# Shaping a minibinder against a Rhizoctonia solani DRBM protein

We begin with a helical minibinder of 68 residues that has no clearly defined seat on its target, a DRBM domain-containing protein from Rhizoctonia solani. Every structure and binding effect here is a computed estimate, untested by experiment.

Target: MARRYTLFVGTRDDYNDYNWLEAIETWAQRSRHKLEWMVDKSEDKYTARISIDGNLVSHVIGTGNNLRSARIKLIQELDRSEPAILTI

Starting design: LSPEERRQLAEVMRSPRYRRQVINLMRQSRQELAGASSPESRARTARKYQGLYRFLIRQYQRRQRAQQ

Backbone model:
Amino acid sequence: MARRYTLFVGTRDDYNDYNWLEAIETWAQRSRHKLEWMVDKSEDKYTARISIDGNLVSHVIGTGNNLRSARIKLIQELDRSEPAILTI
Amino acid sequence: LSPEERRQLAEVMRSPRYRRQVINLMRQSRQELAGASSPESRARTARKYQGLYRFLIRQYQRRQRAQQ
């Protein structure tokens, strides 16, 4: 029986400084899922997507001015998605 | 997809790394289309998955160029 797994732990003040990359890797390890990052660059815009166990997540995307920010935005969107994508 | 994009996708599917991703996208697409209730919803779904196939084609092509 899968339950929602929430990555973010903390107050609103912690949100922007949170180690989102570590948090999702911890989830993947605990849940025994395999992550595969996929990134694309068009002009000055980075786009990030993620595959979980060979399944590309089709409705969540992250964008940003650099690779790190695009990936973080993607993880934040995963953590807030309805229905939950990250479960345990 | 254009005829050229279909040929590119066929090449992508020869890669074990990307073949699984394409097959899983096709499965996801069929499930989403089965739940679609209108021609408009089906058209949105088709455009979404065509975009995802193009994304995978670009990922494959970049990886091939990096291996040269």

Mutations always refer to the binder, and each round is built on and compared with the best design so far.

## Helix 2 and its neighbors

Round 1 combines R17→K and Q21→E in helix 2 with K48→I and R58→M in helix 3. None of the original residues has a reliable contact. Is this variant worse at binding than the start?

Result: No, it is predicted to be about equivalent. Its placement remains uncertain, and we keep the starting design.

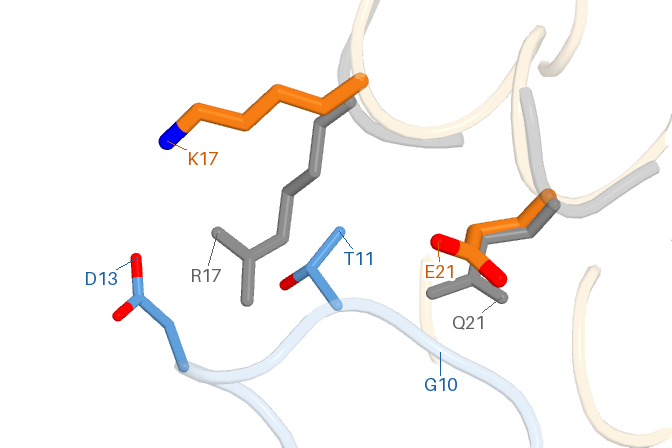
Q21→E and R17→K near target G10, T11 and D13, with the old binder overlaid on the new pose, old side chains gray, new ones orange and target residues blue. Here and below, any dashes link polar atoms that lie close in one sampled model; a bond that most other predictions lack is treated as absent in the text.

Round 2 makes only Q28→E, at a helix 2 position with no established partner. Does the variant gain or lose affinity?

Result: It gains predicted affinity and is carried forward. The binder now has a defined seat, with E28 hydrogen-bonded to target S58. A carboxylate is a strong acceptor for a serine hydroxyl, which may help fix the orientation.

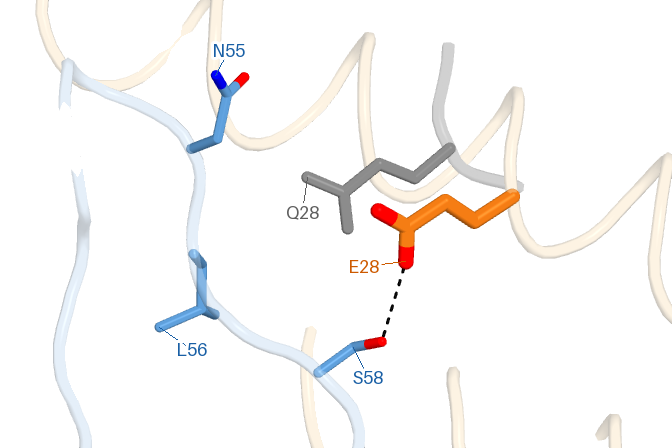
Q28→E beside target N55, L56 and S58.

Round 3 brings Q31→R, E32→A and R62→Q. Positions 31 and 32 have no lasting contact, while R62, in helix 3, hydrogen-bonds to the backbone of target V39 and forms a salt bridge with target D40. Is this variant going to bind worse?

Result: No, better in the prediction, so we keep all three. Q62 hydrogen-bonds to target D40, and the other two still have no partner. That salt bridge seems dispensable, but we cannot credit any single mutation.

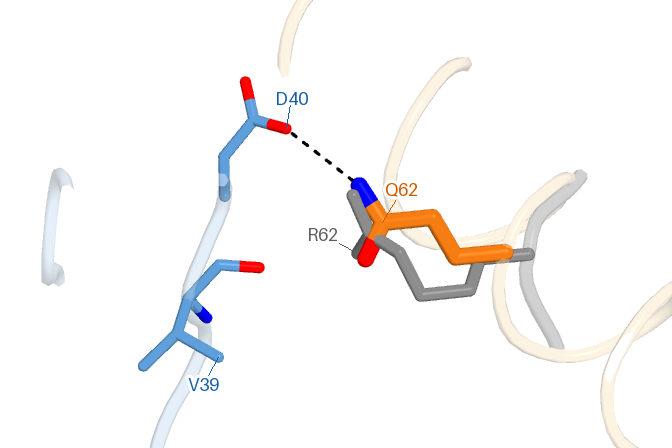
R62→Q beside target V39 and D40.

Round 4 tries Q21→W. The glutamine rests against G54 in a target loop. Is binding worse or better with tryptophan?

Result: Far worse, as modeled, and we discard it. The binder loses its defined placement, perhaps because the broad indole cannot fit so close to the loop's backbone.

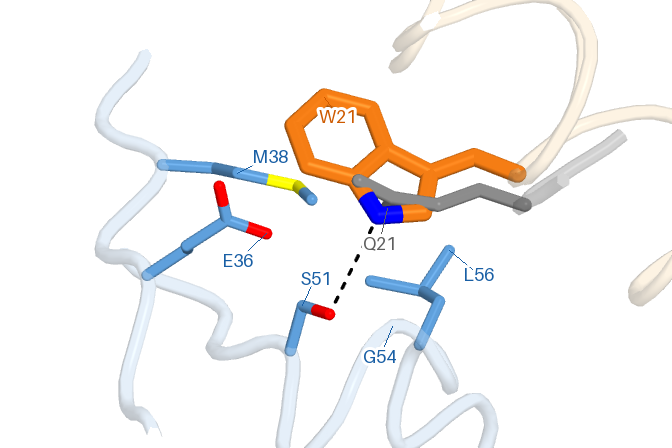
Q21→W amid target E36, M38, S51, G54 and L56.

Round 5 tries Q21→I at that same contact with target G54. Does it make the binder bind better?

Result: Yes, predicted binding goes up, and I21 stays. It touches target S51 as well as G54. Binder N24 gains a hydrogen bond to the G54 backbone, and target L56 exchanges its contact with binder L56 for one with binder L25. A compact, nonpolar side chain probably lets helix 2 settle against the loop.

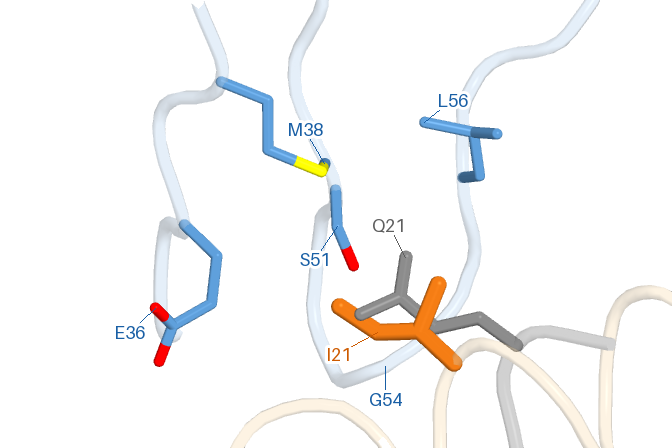
Q21→I amid target E36, M38, S51, G54 and L56.

## Helix 3 and the target's strands

Round 6 makes F55→Y. The phenyl ring lies across target M38, D40 and R49. Is the variant worse at binding than the best design so far?

Result: Yes, it is predicted to be far worse, so F55 stays. No reliable binding mode survives. The only addition is a hydroxyl, suggesting that the ring's tip has no room for it or no partner to offer.

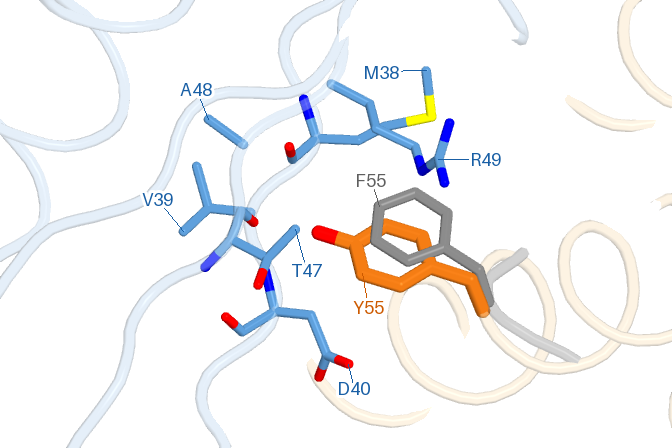
F55→Y overlaid on the earlier pose, near target M38, D40, T47 and R49.

Round 7 makes Q62→F, where the glutamine now only grazes target V39 and D40. Does the variant gain or lose affinity?

Result: It loses predicted affinity and is dropped. F62 finds no lasting partner, and binder R20 loses its contact with target G54. Arginine and glutamine can both donate hydrogen bonds to this polar edge, which may be what the ring lacks.

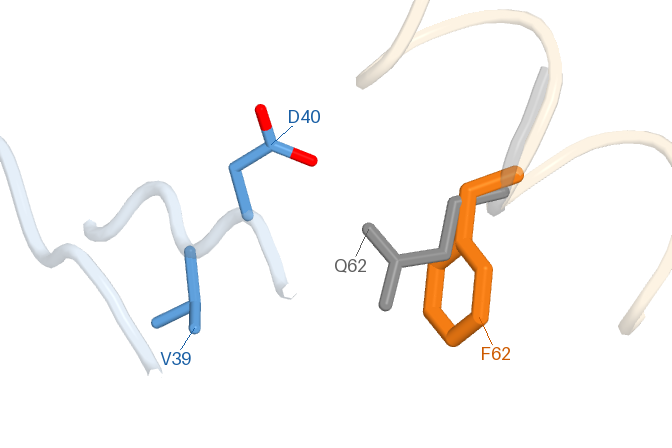
Q62→F beside target V39 and D40.

Round 8 returns to the ring lying over target M38, D40 and R49, with F55→R. Is this variant going to bind worse?

Result: Yes, far worse in the model, and we reject it. The placement becomes uncertain. Although arginine could pair with target D40, it also brings a positive charge toward target R49. Taken with tyrosine, this suggests a site that prefers a wholly nonpolar side chain.

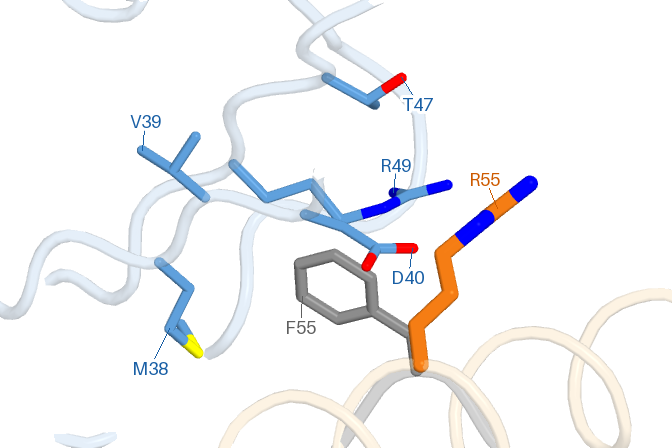
F55→R overlaid on the earlier pose, near target M38, D40 and R49.

Round 9 makes L56→Q, replacing a binder leucine that leans on target M38. Is binding worse or better?

Result: Predicted binding is far worse, so the leucine remains. The complex has no settled arrangement. A polar amide is probably a poor cover for methionine, and it may also disturb packing between the binder's helices.

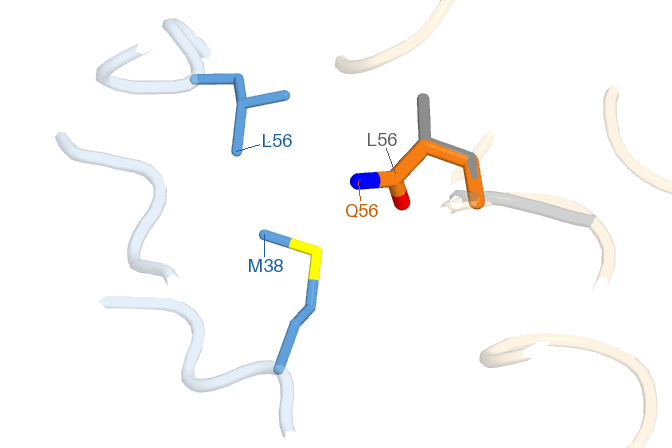
Binder L56→Q overlaid on the earlier pose, near target M38 and L56.

Round 10 combines R20→N, L25→Y, R58→N and Q59→E. On the target, R20 hydrogen-bonds to the D53 backbone and touches G54, L25 meets L56, and R58 forms a salt bridge with D40. Binder Q59 lies against target M38 and hydrogen-bonds to the V39 backbone. Does this set improve binding?

Result: No, it is expected to bind far worse, and none is kept. The binder cannot be placed reliably. Removing a positive charge and adding a negative one near target D40 may hurt, but the four effects cannot be separated.

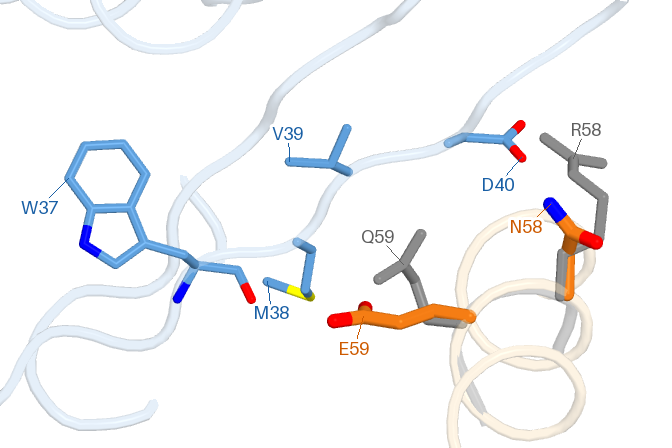
Q59→E and R58→N overlaid on the earlier pose, near target W37, M38, V39 and D40.

## Position 48 and the target's loop

Round 11 makes K48→H in helix 3, where the lysine just brushes target S58. Is the variant worse at binding than the best design so far?

Result: No, it is predicted to be better, and we adopt it. H48 hydrogen-bonds to the backbone of target S58 and to target H59, against which it also rests. A small ring that can donate and accept hydrogen bonds seems to suit this loop, even though binder I21 loses target S51 and binder L25 loses target L56.

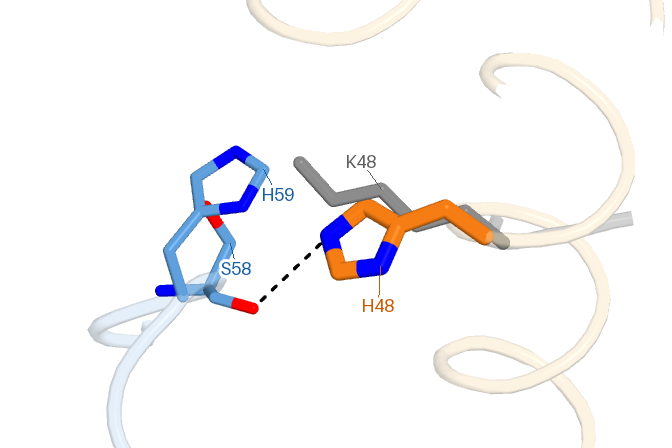
K48→H beside target S58 and H59.

Round 12 makes H48→Y, replacing the ring that engages target S58 and H59. Does the variant gain or lose affinity?

Result: It loses a great deal of predicted affinity, so H48 stays. Tyrosine keeps those interactions and adds more with target S58, but binder L52 loses touch with target R49 and L56. The longer side chain may prop helix 3 away from the surface, so a richer local contact can accompany a poorer overall fit.

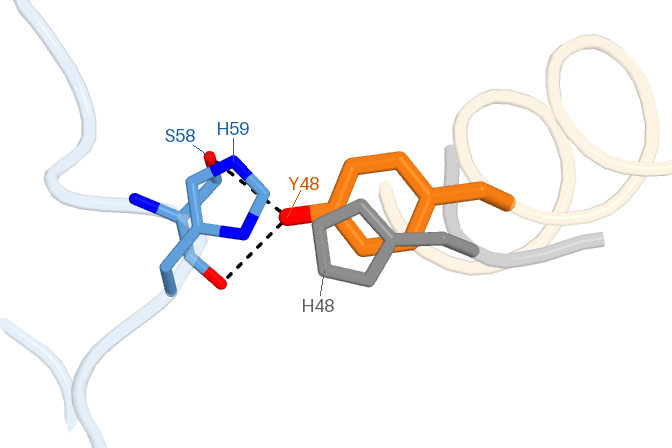
H48→Y beside target S58 and H59.

## Across the binder's helices

Round 13 combines P3→G, V12→A, R17→K and R20→L. The first two sit in helix 1, without lasting target contacts. R17 lies against target E36 in a salt bridge, while R20 hydrogen-bonds to the backbone of target D53 and touches G54. Is this variant going to bind worse?

Result: No, it is modeled to bind better, and all four go forward. K17 preserves the salt bridge, and L20 keeps target G54 but gives up the hydrogen bond. Binder I21 and L25 recover target S51 and L56, and binder N24 now touches target N55. Helix 2 may sit more snugly, though no one mutation can claim the gain.

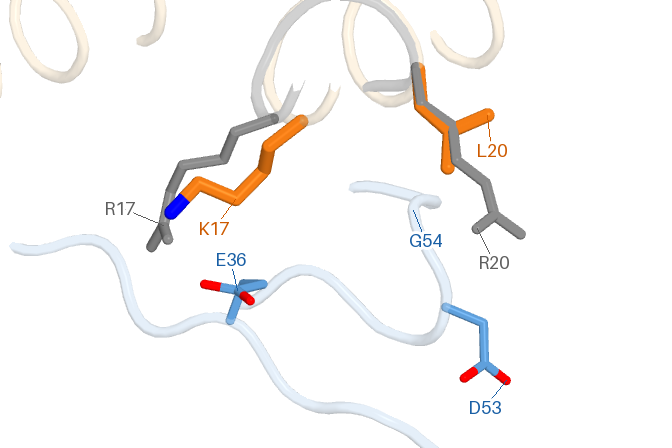
R17→K and R20→L near target E36, D53 and G54.

Round 14 makes A10→G at a helix 1 position with no persistent target contact. Is binding worse or better?

Result: Neither; predicted binding is about unchanged, and we retain alanine. Glycine has no partner either, consistent with a position outside the interface.

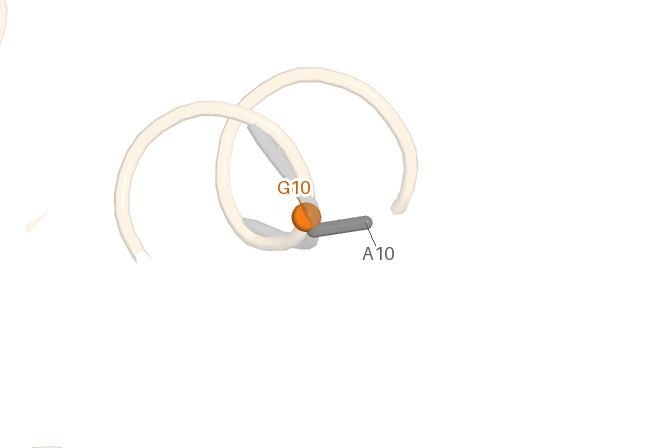
A10→G, with no target residue close enough to draw.

Round 15 combines L20→N, I21→H, H48→Y and F55→D. On the target, L20 touches G54, I21 meets M38, S51 and G54, H48 engages S58 and H59, and F55 covers M38, D40 and R49. Does this set improve binding?

Result: No, predicted binding is worse, and we set it aside. The binder docks differently, and N20 has no steady partner. H21 touches target V9 and G10, bonding to the G10 backbone. Y48 meets target Y5 and I88 and bonds to the T6 backbone, while D55 touches target V9 and pairs with target R30. Making three nonpolar contacts polar plausibly undermines the earlier site.

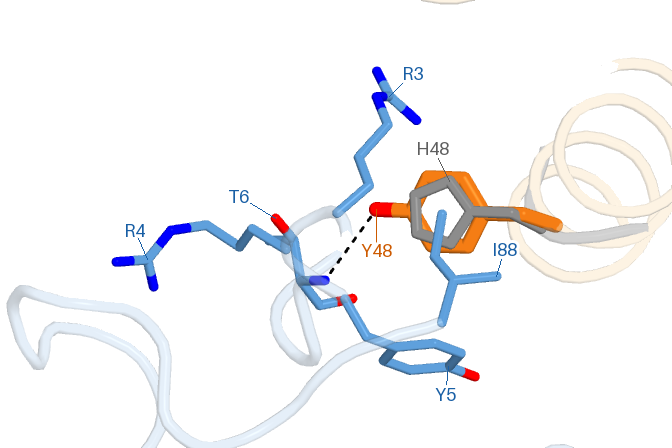
H48→Y near target R3, R4, Y5, T6 and I88, with the old binder overlaid on the new pose.

Round 16 makes N24→H. The asparagine hydrogen-bonds to the backbone of target G54 and touches target N55. Is the variant worse at binding than the best design so far?

Result: Yes, it is predicted to be worse, so N24 stays. Histidine keeps both contacts and adds a hydrogen bond to target N55, yet binder I21 loses target M38 and S51. As with tyrosine in round 12, extra bulk may lift a neighbor off the surface.

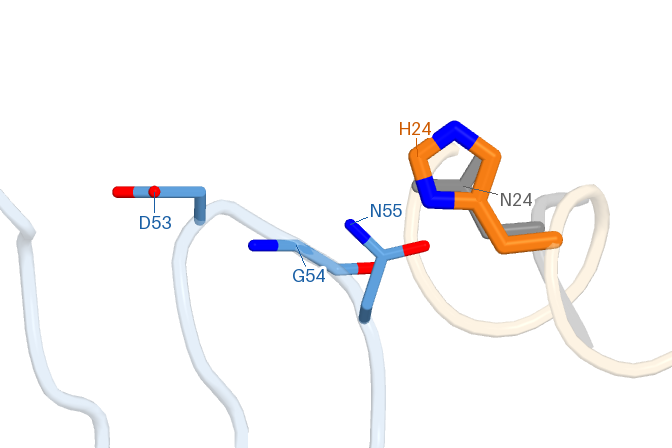
N24→H beside target D53, G54 and N55.

Round 17 makes L52→Y in helix 3. The leucine nestles among target R49, L56 and S58. Does the variant gain or lose affinity?

Result: It loses predicted affinity by a wide margin and is discarded. The docking becomes uncertain, probably because a long, rigid, hydroxyl-tipped ring cannot occupy the space that leucine fills.

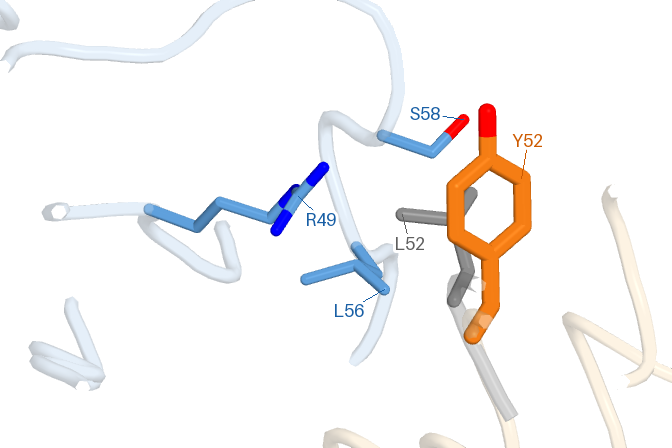
L52→Y amid target R49, L56 and S58.

Round 18 shortens a side chain with Q59→N. The glutamine touches target M38 and hydrogen-bonds to the V39 backbone. Is this variant going to bind worse?

Result: No, better by the prediction, and we keep it. N59 preserves both interactions, while binder Y18 gains target M38 and binder F55 gains target V39 and T47. Making the same bond with a shorter reach may draw the helices closer to the strands.

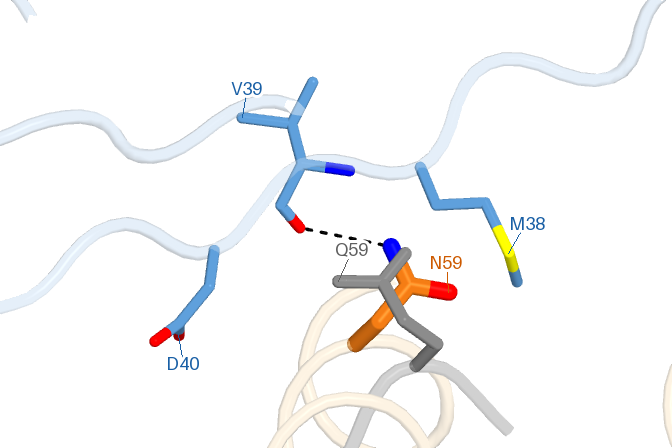
Q59→N beside target M38, V39 and D40.

Round 19 combines K17→I, I21→V, L25→N and Y49→F. On the target, K17 forms a salt bridge with E36, I21 meets M38, S51 and G54, L25 touches L56, and Y49 skims S58 and H59. Is binding worse or better?

Result: Far worse, as computed, and the set is dropped. I17 touches target E36 without a salt bridge, V21 misses target S51, and N25 and F49 have no lasting partners. Binder N24 loses target N55, and binder E28 and H48 lose their hydrogen bonds to target S58. Helix 2 seems to loosen broadly, though we cannot apportion the blame.

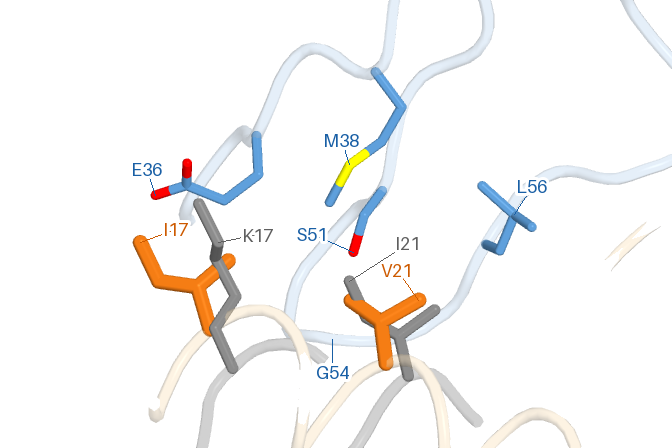
I21→V and K17→I amid target E36, M38, S51, G54 and L56.

## What this target wants

The best design overall comes from round 18. It has a confidently modeled interface and is predicted to bind far better than the start.

Final design: LSGEERRQLAEAMRSPKYRLIVINLMRESRRALAGASSPESRARTARHYQGLYRFLIRNYQQRQRAQQ

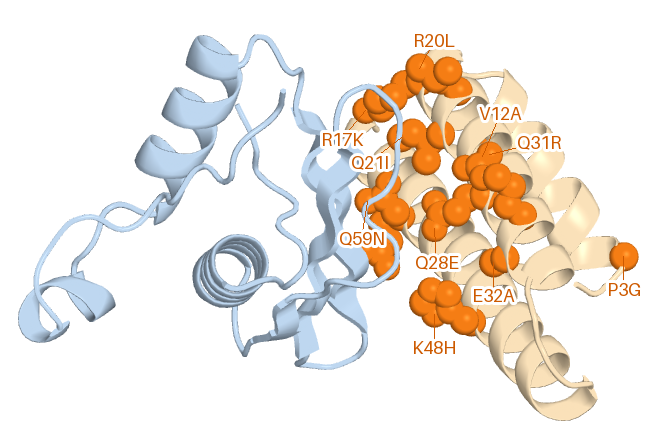
The final complex, with the target pale blue, the binder pale orange and side chains that differ from the start as orange spheres.

The predictions favor a close-fitting, nonpolar center on helices 2 and 3. Binder F55 covers target M38, V39, D40, T47 and R49, and binder Y18, I21 and L56 also gather around target M38. Binder L20, L25 and L52 extend this surface along the target loop from G54 to S58.

Around that center, they favor mostly compact hydrogen-bonding side chains: binder N24 for the target G54 backbone, E28 for target S58, H48 for target S58 and H59, N59 for the target V39 backbone, and Q62 for target D40 and the K41 backbone. Positive charges at binder 17 and 58 meet target E36 and D40, although neither is tested by removing it alone.

The models argue against added polarity at binder 55 and 56, larger ring-bearing side chains at 21, 24, 48 and 52, and phenylalanine at 62. Above all, they favor side chains that make their own contacts while letting their neighbors stay against the target.